# Shaping a minibinder against XisI

The target was the XisI protein from Leptolyngbya, possibly a single domain of it.

Target sequence: MDATCQPNATLDLSPKKNDYRAIVIDVLNQFLHASKDEIETVPVFDTVHDRYQLLDLGWRGEDERVFLPIVHLDLINGKVWIQENRTDVDIARSLMQAGVERQDIVLGLHPPSFRQMGDYAIE

Starting 92-residue binder: MEEEEEEEEEELEEKYERKIKRVLRKKGYPNPYLYFTMIMEPFKKGLRDKNDPEKIKQFKKNFEKLYEYVKRLGAPEELLELMKEMKEAVLR

The two are predicted to dock like this:
């Protein structure tokens, strides 16, 4: 009889990459709690290609359309790339507090030649 | 002794983190995270490296290059003035 037939979708013994995927989703979901006024923050999560984006959608006032990516994280080769962050939240710090190693974070929104000036990964 | 240096570095990091955030929020700057991390990451590294003459030479070149880049991006004068203070705090 079967004792361990298959990994469960929520099994916690998965590789580090699966842990980071869960952390990225969890960190980004924290932005979704507040829909203020006419602007909604909408998640666009592609878990097949590991692209995770938040969009502000709506209208400012009566006639200004808002359609704007405000956060974009990619999971590439075991590292979390911060490609865009228009919020004032330090997402790298949030990721580290949730368990992502500093050496597994890339500030992709900085020019490549400037990444070596700090302590996050270059790539 | 090493603990006292670590505490002084943390105080400087917290001081300038607060000052930069205040400047960026006061103007309602559209990309506060970009400027914050572009400035704070090299600053923190400079503080850790301040007793190494070769690394401090490289810090000075890097921070001056960063200053010009941030200025080209249209950073407010108050932020540019903070960067000058931060450079001096590391090189002191």
């Amino acid at each position: 009889m079967d004792a361990t037939c298959q990994p469960n979708a929520t099994l916690d013994l998965s590789p580090k990459k699966n842990d980071y995927r869960a952390i990225v989703i969890d960190v980004l979901n924290q932005f979704l709690h507040a829909s203020k006024d006419e602007i909604e923050t909408v998640p666009v999560f592609d878990t097949v290609h590991d692209r995770y984006q938040l969009l502000d959608l709506g209208w400012r006032g009566e006639d200004e359309r808002v359609f704007l990516p405000i956060v974009h994280l990619d999971l590439i080769n075991g590292k979390v790339w911060i490609q865009e962050n228009r919020t004032d939240v330090d997402i790298a710090r949030s990721l580290m507090q949730a368990g992502v190693e500093r050496q597994d974070i890339v500030l992709g929104l900085h020019p490549p030649s400037f990444r070596q000036m700090g302590d996050y990964a270059i790539e | 002794m090493e603990e006292e240096e670590e505490e002084e570095e943390e105080e400087l990091e917290e001081k300038y983190e607060r000052k930069i955030k205040r400047v960026l929020r006061k103007k309602g700057y559209p990309n506060p995270y970009l400027y914050f991390t572009m400035i704070m990451e090299p600053f923190k590294k400079g503080l850790r490296d301040k007793n190494d003459p070769e690394k401090i030479k490289q810090f000075k070149k890097n921070f001056e290059k960063l200053y010009e880049y941030v200025k080209r991006l249209g950073a407010p004068e108050e932020l540019l003035e903070l960067m000058k203070e931060m450079k001096e705090a590391v090189l002191r």

The site combined a polar stretch of the target, from Glu84 to Arg93, with a patch running from Leu109 through Phe114 to Tyr120. The binder faced it mainly with its second and third helices.

All structures and outcomes here came from computation, without experimental support. Each candidate carried replacements in the best binder so far, the incumbent, and displaced it only if predicted to be better.

## 1. Phe36→Lys

Basically, Phe36→Lys left predicted binding where it was. This helix 2 phenylalanine had only grazed target Asp90, and lysine found no lasting partner, so the position seemed to contribute little. The starting design remained the incumbent.

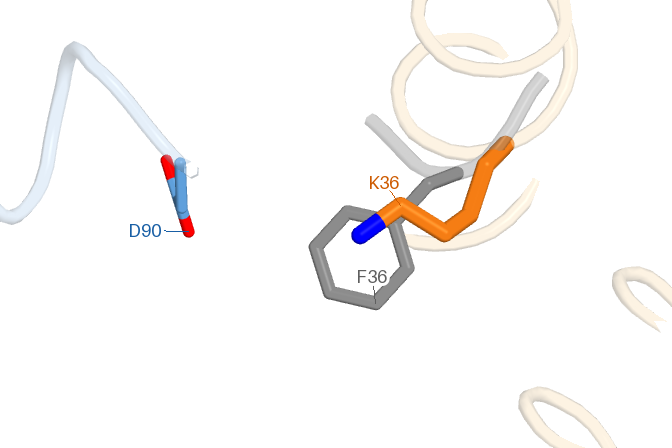
Phe36→Lys near target Asp90, with the old side chain gray, the new one orange and target residues blue. Only one of the repeated predictions is pictured each time, with dashes for its possible hydrogen bonds; the text follows the consensus of the predictions, so the two can differ.

## 2. Asn31→Arg

With Asn31→Arg, predicted binding went up. From the loop before helix 2, asparagine had hydrogen-bonded to target Arg86. The longer, positive arginine formed a salt bridge with target Glu84, which apparently outweighed having Arg86's like charge nearby. This candidate became the incumbent.

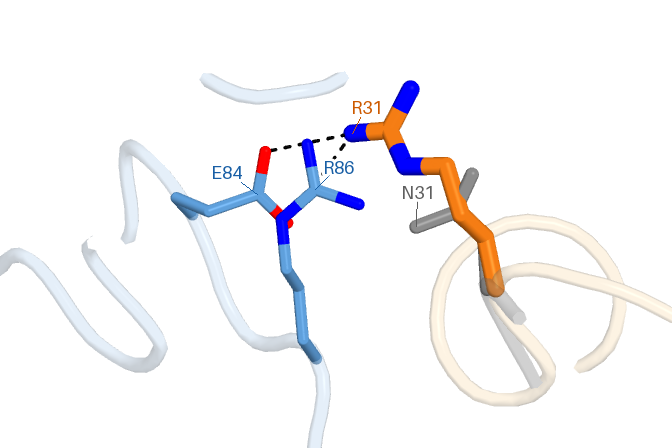
Asn31→Arg with target Glu84 and Arg86.

## 3. Phe36→Tyr + Glu41→Arg

Introduced into the binder, Phe36→Tyr + Glu41→Arg gave a severely compromised predicted affinity. Tyr36 made no stable contact. Arg41, on helix 2, still reached target Tyr120 but gave up glutamate's salt bridge with target Arg102, while binder Lys45, Arg48 and Lys65 also lost contacts. Reversing a charge near Arg102 was the likelier cause, though it was not tested alone. Both replacements were dropped.

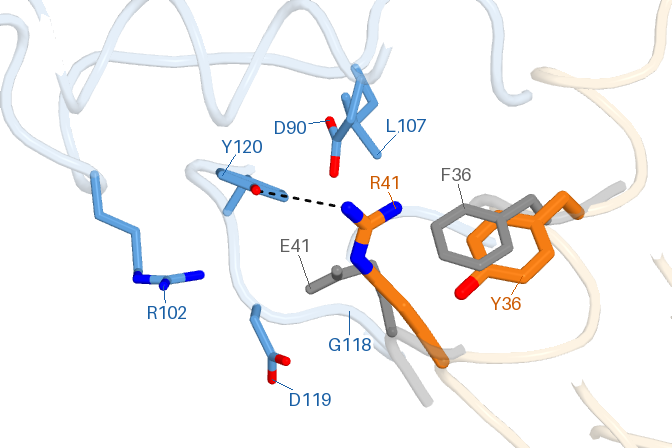
Phe36→Tyr + Glu41→Arg with target Asp90, Arg102, Asp119 and Tyr120.

## 4. Pro32→Lys + Tyr69→Ile

When the binder carried Pro32→Lys + Tyr69→Ile, its modelled affinity fell. Lys32, at the start of helix 2, gained a salt bridge with target Asp88. On helix 3, tyrosine had covered target Pro111 and Phe114, whereas isoleucine reached only Phe114. Losing the broad ring, or proline's rigidity, may have cost more than the bridge returned. The incumbent stayed.

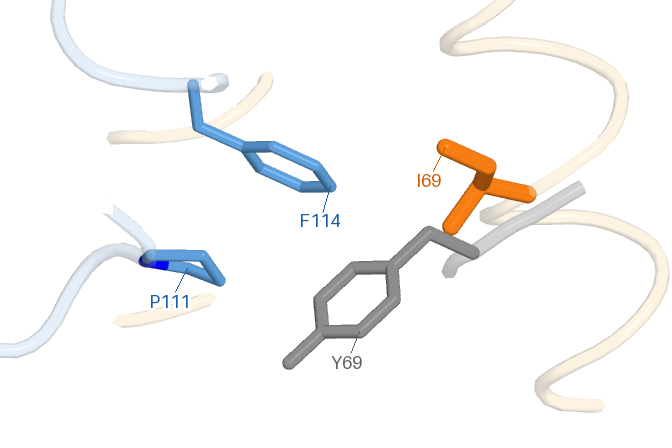
Tyr69→Ile with target Pro111 and Phe114.

## 5. Leu34→Ile + Glu41→Gly

The computed effect of Leu34→Ile + Glu41→Gly on affinity was detrimental. Ile34, on helix 2, kept leucine's contact with target Leu109 and added His110. Gly41 had no side chain to pair with target Arg102 or rest against Tyr120. Glycine also tends to loosen helices, making it the more plausible culprit. Neither was kept.

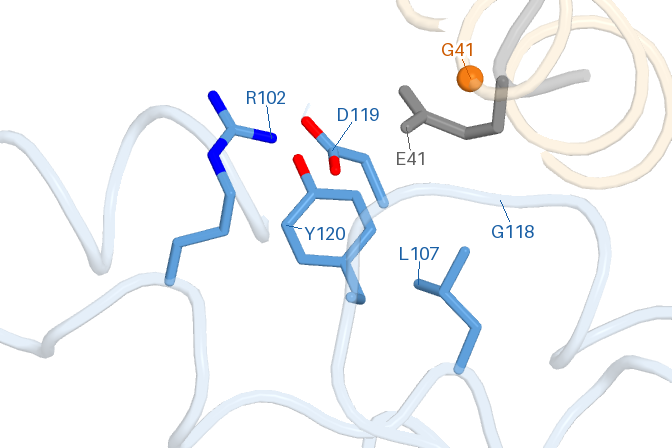
Glu41→Gly with target Arg102, Gly118 and Tyr120.

## 6. Lys45→Tyr

Lys45→Tyr pushed predicted binding downward. The helix 2 lysine had lain against target Gly118; tyrosine touched Met117 too, but binder Lys65 left target Phe114. The bulky ring may have shifted how the helices sat, and it was discarded.

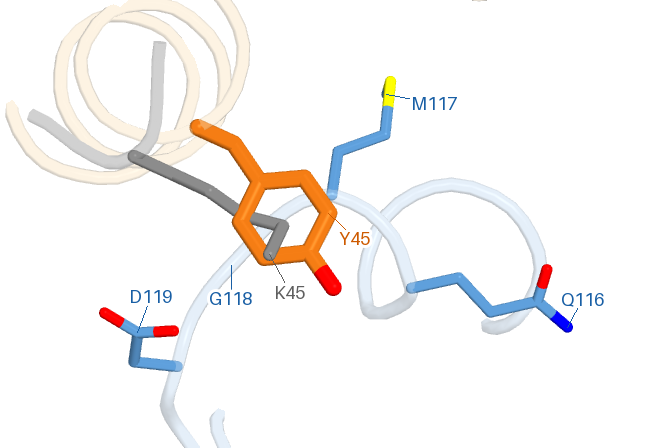
Lys45→Tyr with target Met117 and Gly118.

## 7. Glu17→Gln

With Glu17→Gln, predicted binding stayed put. Neutralizing this helix 1 side chain removed its salt bridge with target Arg93. Exposed charge pairs often earn little because water competes for both partners, which may have applied here. The incumbent stood.

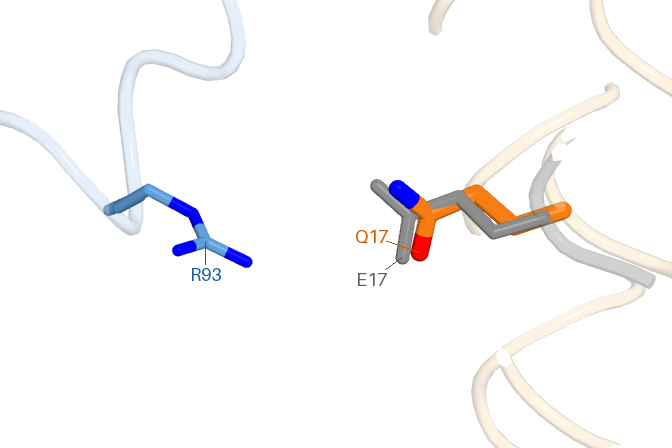
Glu17→Gln with target Arg93.

## 8. Arg48→His

Arg48→His gave a predicted affinity that was conserved. The shorter histidine, late in helix 2, lost arginine's salt bridge with target Asp119, suggesting that this pair was dispensable. With nothing gained, Arg48 stayed.

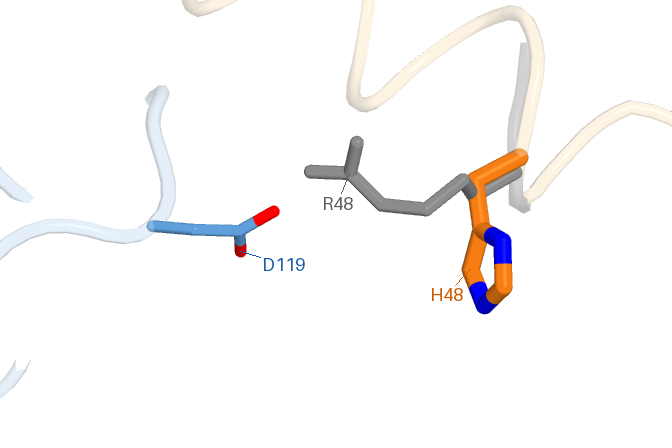
Arg48→His with target Asp119.

## 9. Leu34→Gln + Met38→Phe

With Leu34→Gln + Met38→Phe in the binder, modelled affinity declined. Polar Gln34 only brushed target Leu109, where leucine had packed. Phe38, a helical turn further on, met target His110, Pro111 and Phe114 as methionine had, but binder Arg31 lost its bridge to target Glu84. Either weaker nonpolar packing or crowding by the ring could have been responsible. The pair was dropped.

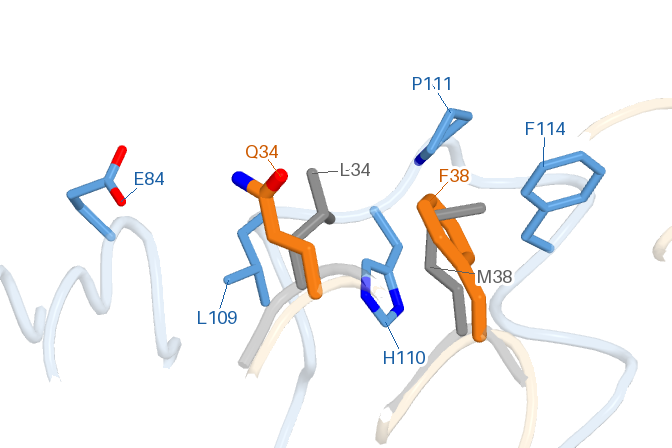
Leu34→Gln + Met38→Phe with target Leu109, His110, Pro111 and Phe114.

## 10. Met38→Leu

The expected effect of Met38→Leu on affinity was beneficial. Leucine sat against target His110 and hydrogen-bonded to it through the binder backbone, but lacked methionine's contacts with target Pro111 and Phe114. The contacts alone did not explain the gain; a compact, less flexible nonpolar side chain may have fitted better. This became the incumbent.

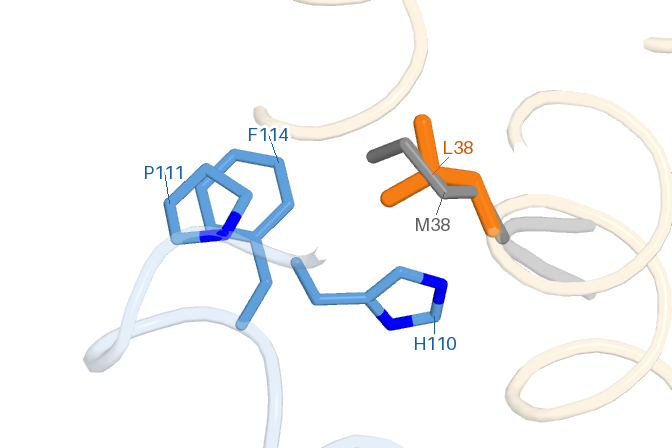
Met38→Leu with target His110, Pro111 and Phe114.

## 11. Lys45→Tyr + Tyr69→Asp

Basically, Lys45→Tyr + Tyr69→Asp drove predicted binding sharply downward. Tyr45 spread across target Met117, Gly118 and Asp119, but Asp69 abandoned target Pro111 and Phe114, and binder Tyr33 lost its hydrogen bond to target Ala92. Tyr45 had already been unfavorable alone; putting a small acid opposite a nonpolar patch probably deepened the loss. Neither was retained.

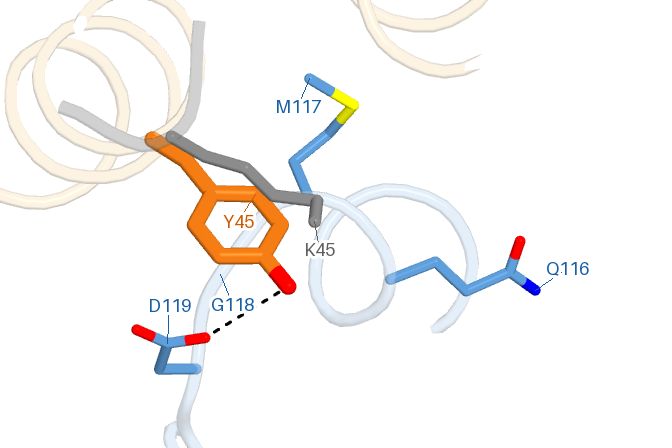
Lys45→Tyr with target Met117, Gly118 and Asp119.

## 12. Lys45→Val + Leu66→Val

With Lys45→Val + Leu66→Val, predicted binding went up. Val45 preserved the contact with target Gly118. On helix 3, Val66 kept leucine's contact with target Phe114 and added Met117. Binder Leu38 now reached Phe114, and binder Glu41 hydrogen-bonded to the backbone of target Asp119. Smaller side chains may have let the helices settle closer, though neither valine could be credited separately. Both entered the incumbent.

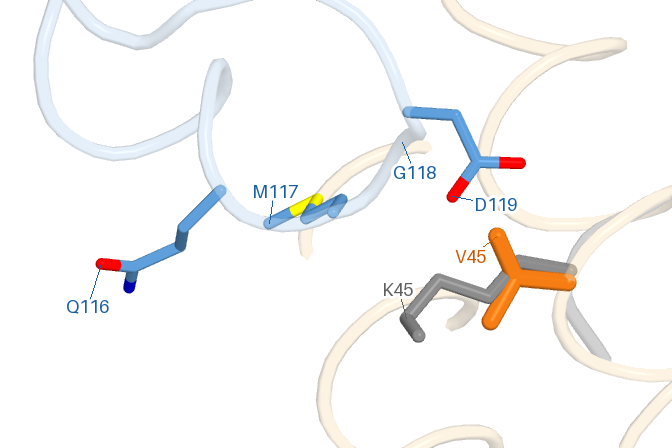
Lys45→Val with target Met117 and Gly118.

## 13. Leu38→Arg

Introduced into the binder, Leu38→Arg gave a much poorer predicted affinity. Arginine still touched target His110 and Phe114, but binder Val66 lost target Met117, and binder Tyr69 lost Pro111 and Phe114. A long, charged side chain in this largely nonpolar spot seemed to pry helix 3 away. Leu38 stayed.

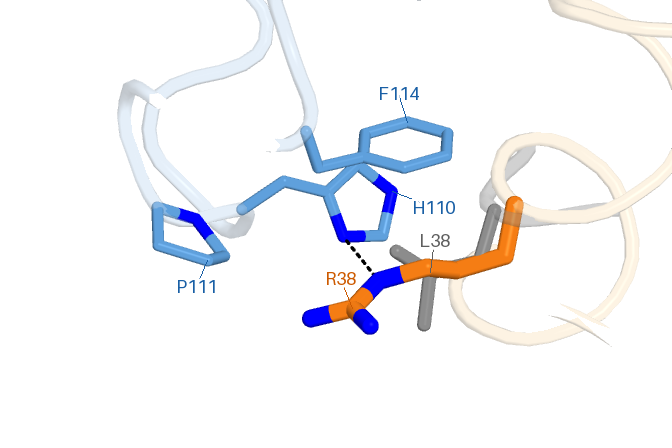
Leu38→Arg with target His110, Pro111 and Phe114.

## 14. Glu68→Lys

When the binder carried Glu68→Lys, its modelled affinity held steady. Neither side chain at this helix 3 position engaged the target. Farther away, binder Arg25 and Pro32 picked up contacts with target Asp88, to no evident benefit. The incumbent was unchanged.

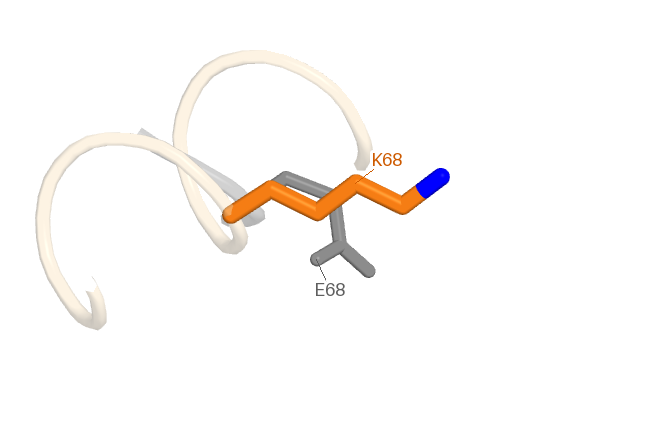
Glu68→Lys, with no target residue near enough to be drawn.

## 15. Met1→Leu + Lys21→Arg

No effect on affinity was predicted for Met1→Leu + Lys21→Arg. The binder's first residue remained out of contact. On helix 1, Lys21 had sat near the like charge of target Arg93; arginine instead hydrogen-bonded to the backbone of target Asp88, seemingly a minor interaction. Neither was adopted.

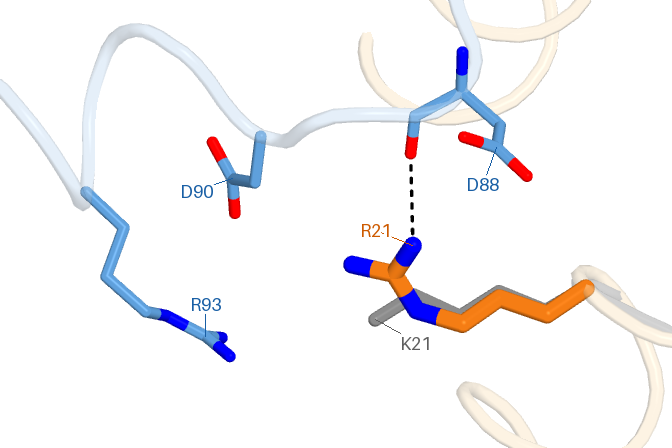
Lys21→Arg with target Asp88, Asp90 and Arg93.

## 16. Tyr33→Glu

Tyr33→Glu pushed predicted binding downward. Early in helix 2, tyrosine had packed against target Asn85, Asp90 and Leu109 while hydrogen-bonding to the backbone of Ala92. Glutamate lost the Leu109 contact and that bond, and brought negative charge beside Asp90, all of which probably hurt. Tyr33 was retained.

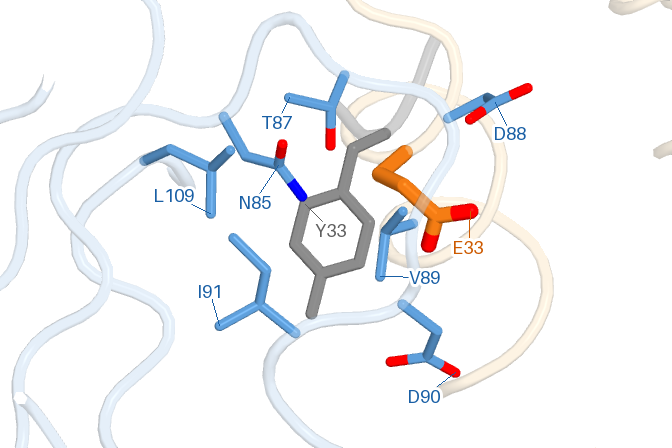
Tyr33→Glu with target Asn85, Asp90 and Leu109.

## 17. Glu11→Arg

With Glu11→Arg, predicted binding stayed level. This helix 1 position had no regular target partner before or after, which likely explained why a charge reversal was tolerated. The incumbent stood.

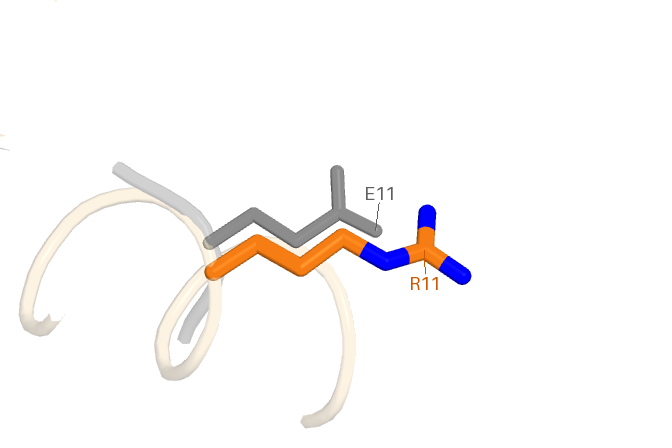
Glu11→Arg, with no target residue close enough to show.

## 18. Lys84→Asp

Lys84→Asp left predicted affinity essentially intact. The binder's position 84 lay on helix 4, away from the target, and neither side chain made a lasting contact. The replacement was not kept.

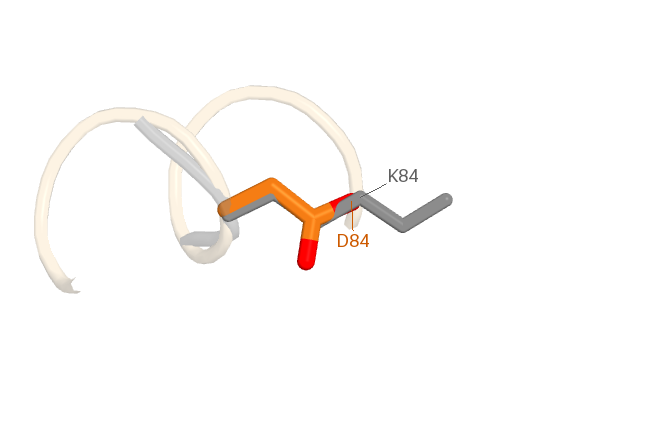
Lys84→Asp, with no target residue within drawing range.

## 19. Lys21→Arg + Leu91→Thr

With Lys21→Arg + Leu91→Thr in the binder, modelled affinity held steady. Thr91, on helix 4, was as uninvolved as leucine had been. Arg21 stayed near target Arg93, like lysine, and its earlier hydrogen bond to target Asp88 did not recur, suggesting a marginal interaction. The incumbent remained.

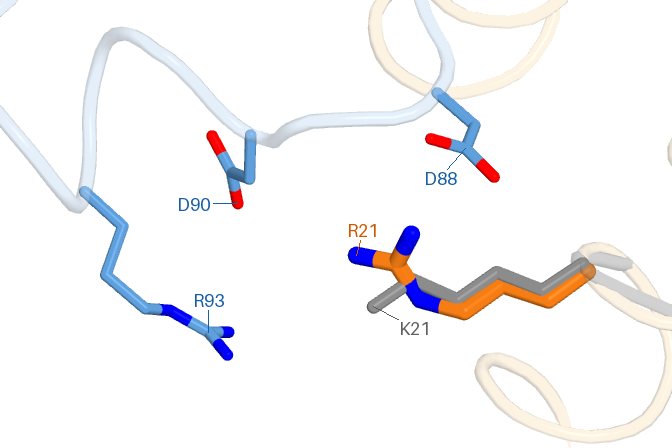
Lys21→Arg with target Asp88, Asp90 and Arg93.

## What this target wants from a binder

The best design was candidate 12, carrying Asn31→Arg + Met38→Leu + Lys45→Val + Leu66→Val. It was predicted to bind far better than the starting design, with a confidently modelled interface.

Final sequence: MEEEEEEEEEELEEKYERKIKRVLRKKGYPRPYLYFTLIMEPFKVGLRDKNDPEKIKQFKKNFEKVYEYVKRLGAPEELLELMKEMKEAVLR

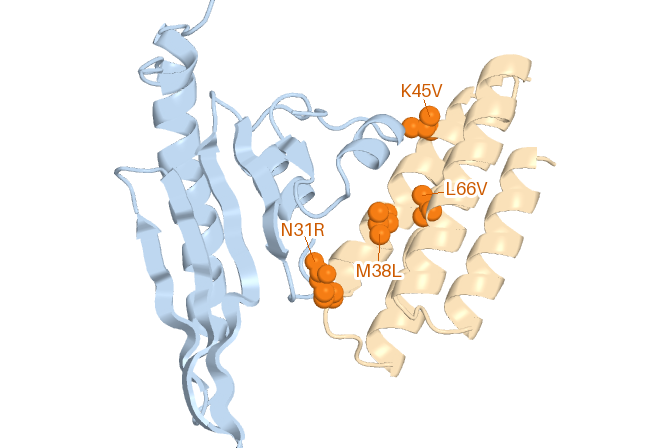
The final complex, with the target pale blue, the binder pale orange and side chains that differ from the start as orange spheres.

The predictions favored a snug nonpolar face against target Leu109, His110, Pro111, Phe114 and Met117. On the binder, that meant leucine at 38 and valines at 45 and 66, the latter tested only together. Leu34 and Tyr69 completed this face and looked worth keeping, although they were changed only alongside other positions.

Toward the target's polar stretch, the predictions favored binder Arg31, paired with target Glu84, and binder Tyr33, whose ring and hydroxyl suited packing and backbone hydrogen bonding. Binder Glu41 also seemed worth preserving near target Asp119 and Tyr120, even though its bridge to Arg102 was absent from the final model. The salt bridges from binder positions 17 and 48 were each dispensable, and replacements away from the interface offered nothing.

The predictions argued against arginine at binder position 38, glutamate at 33 and tyrosine at 45. Less directly, they disfavored arginine or glycine at 41 and losing the ring at 69. Extra contacts at a replaced residue were a poor guide: what seemed to matter was whether its size and charge let the rest of the interface stay seated.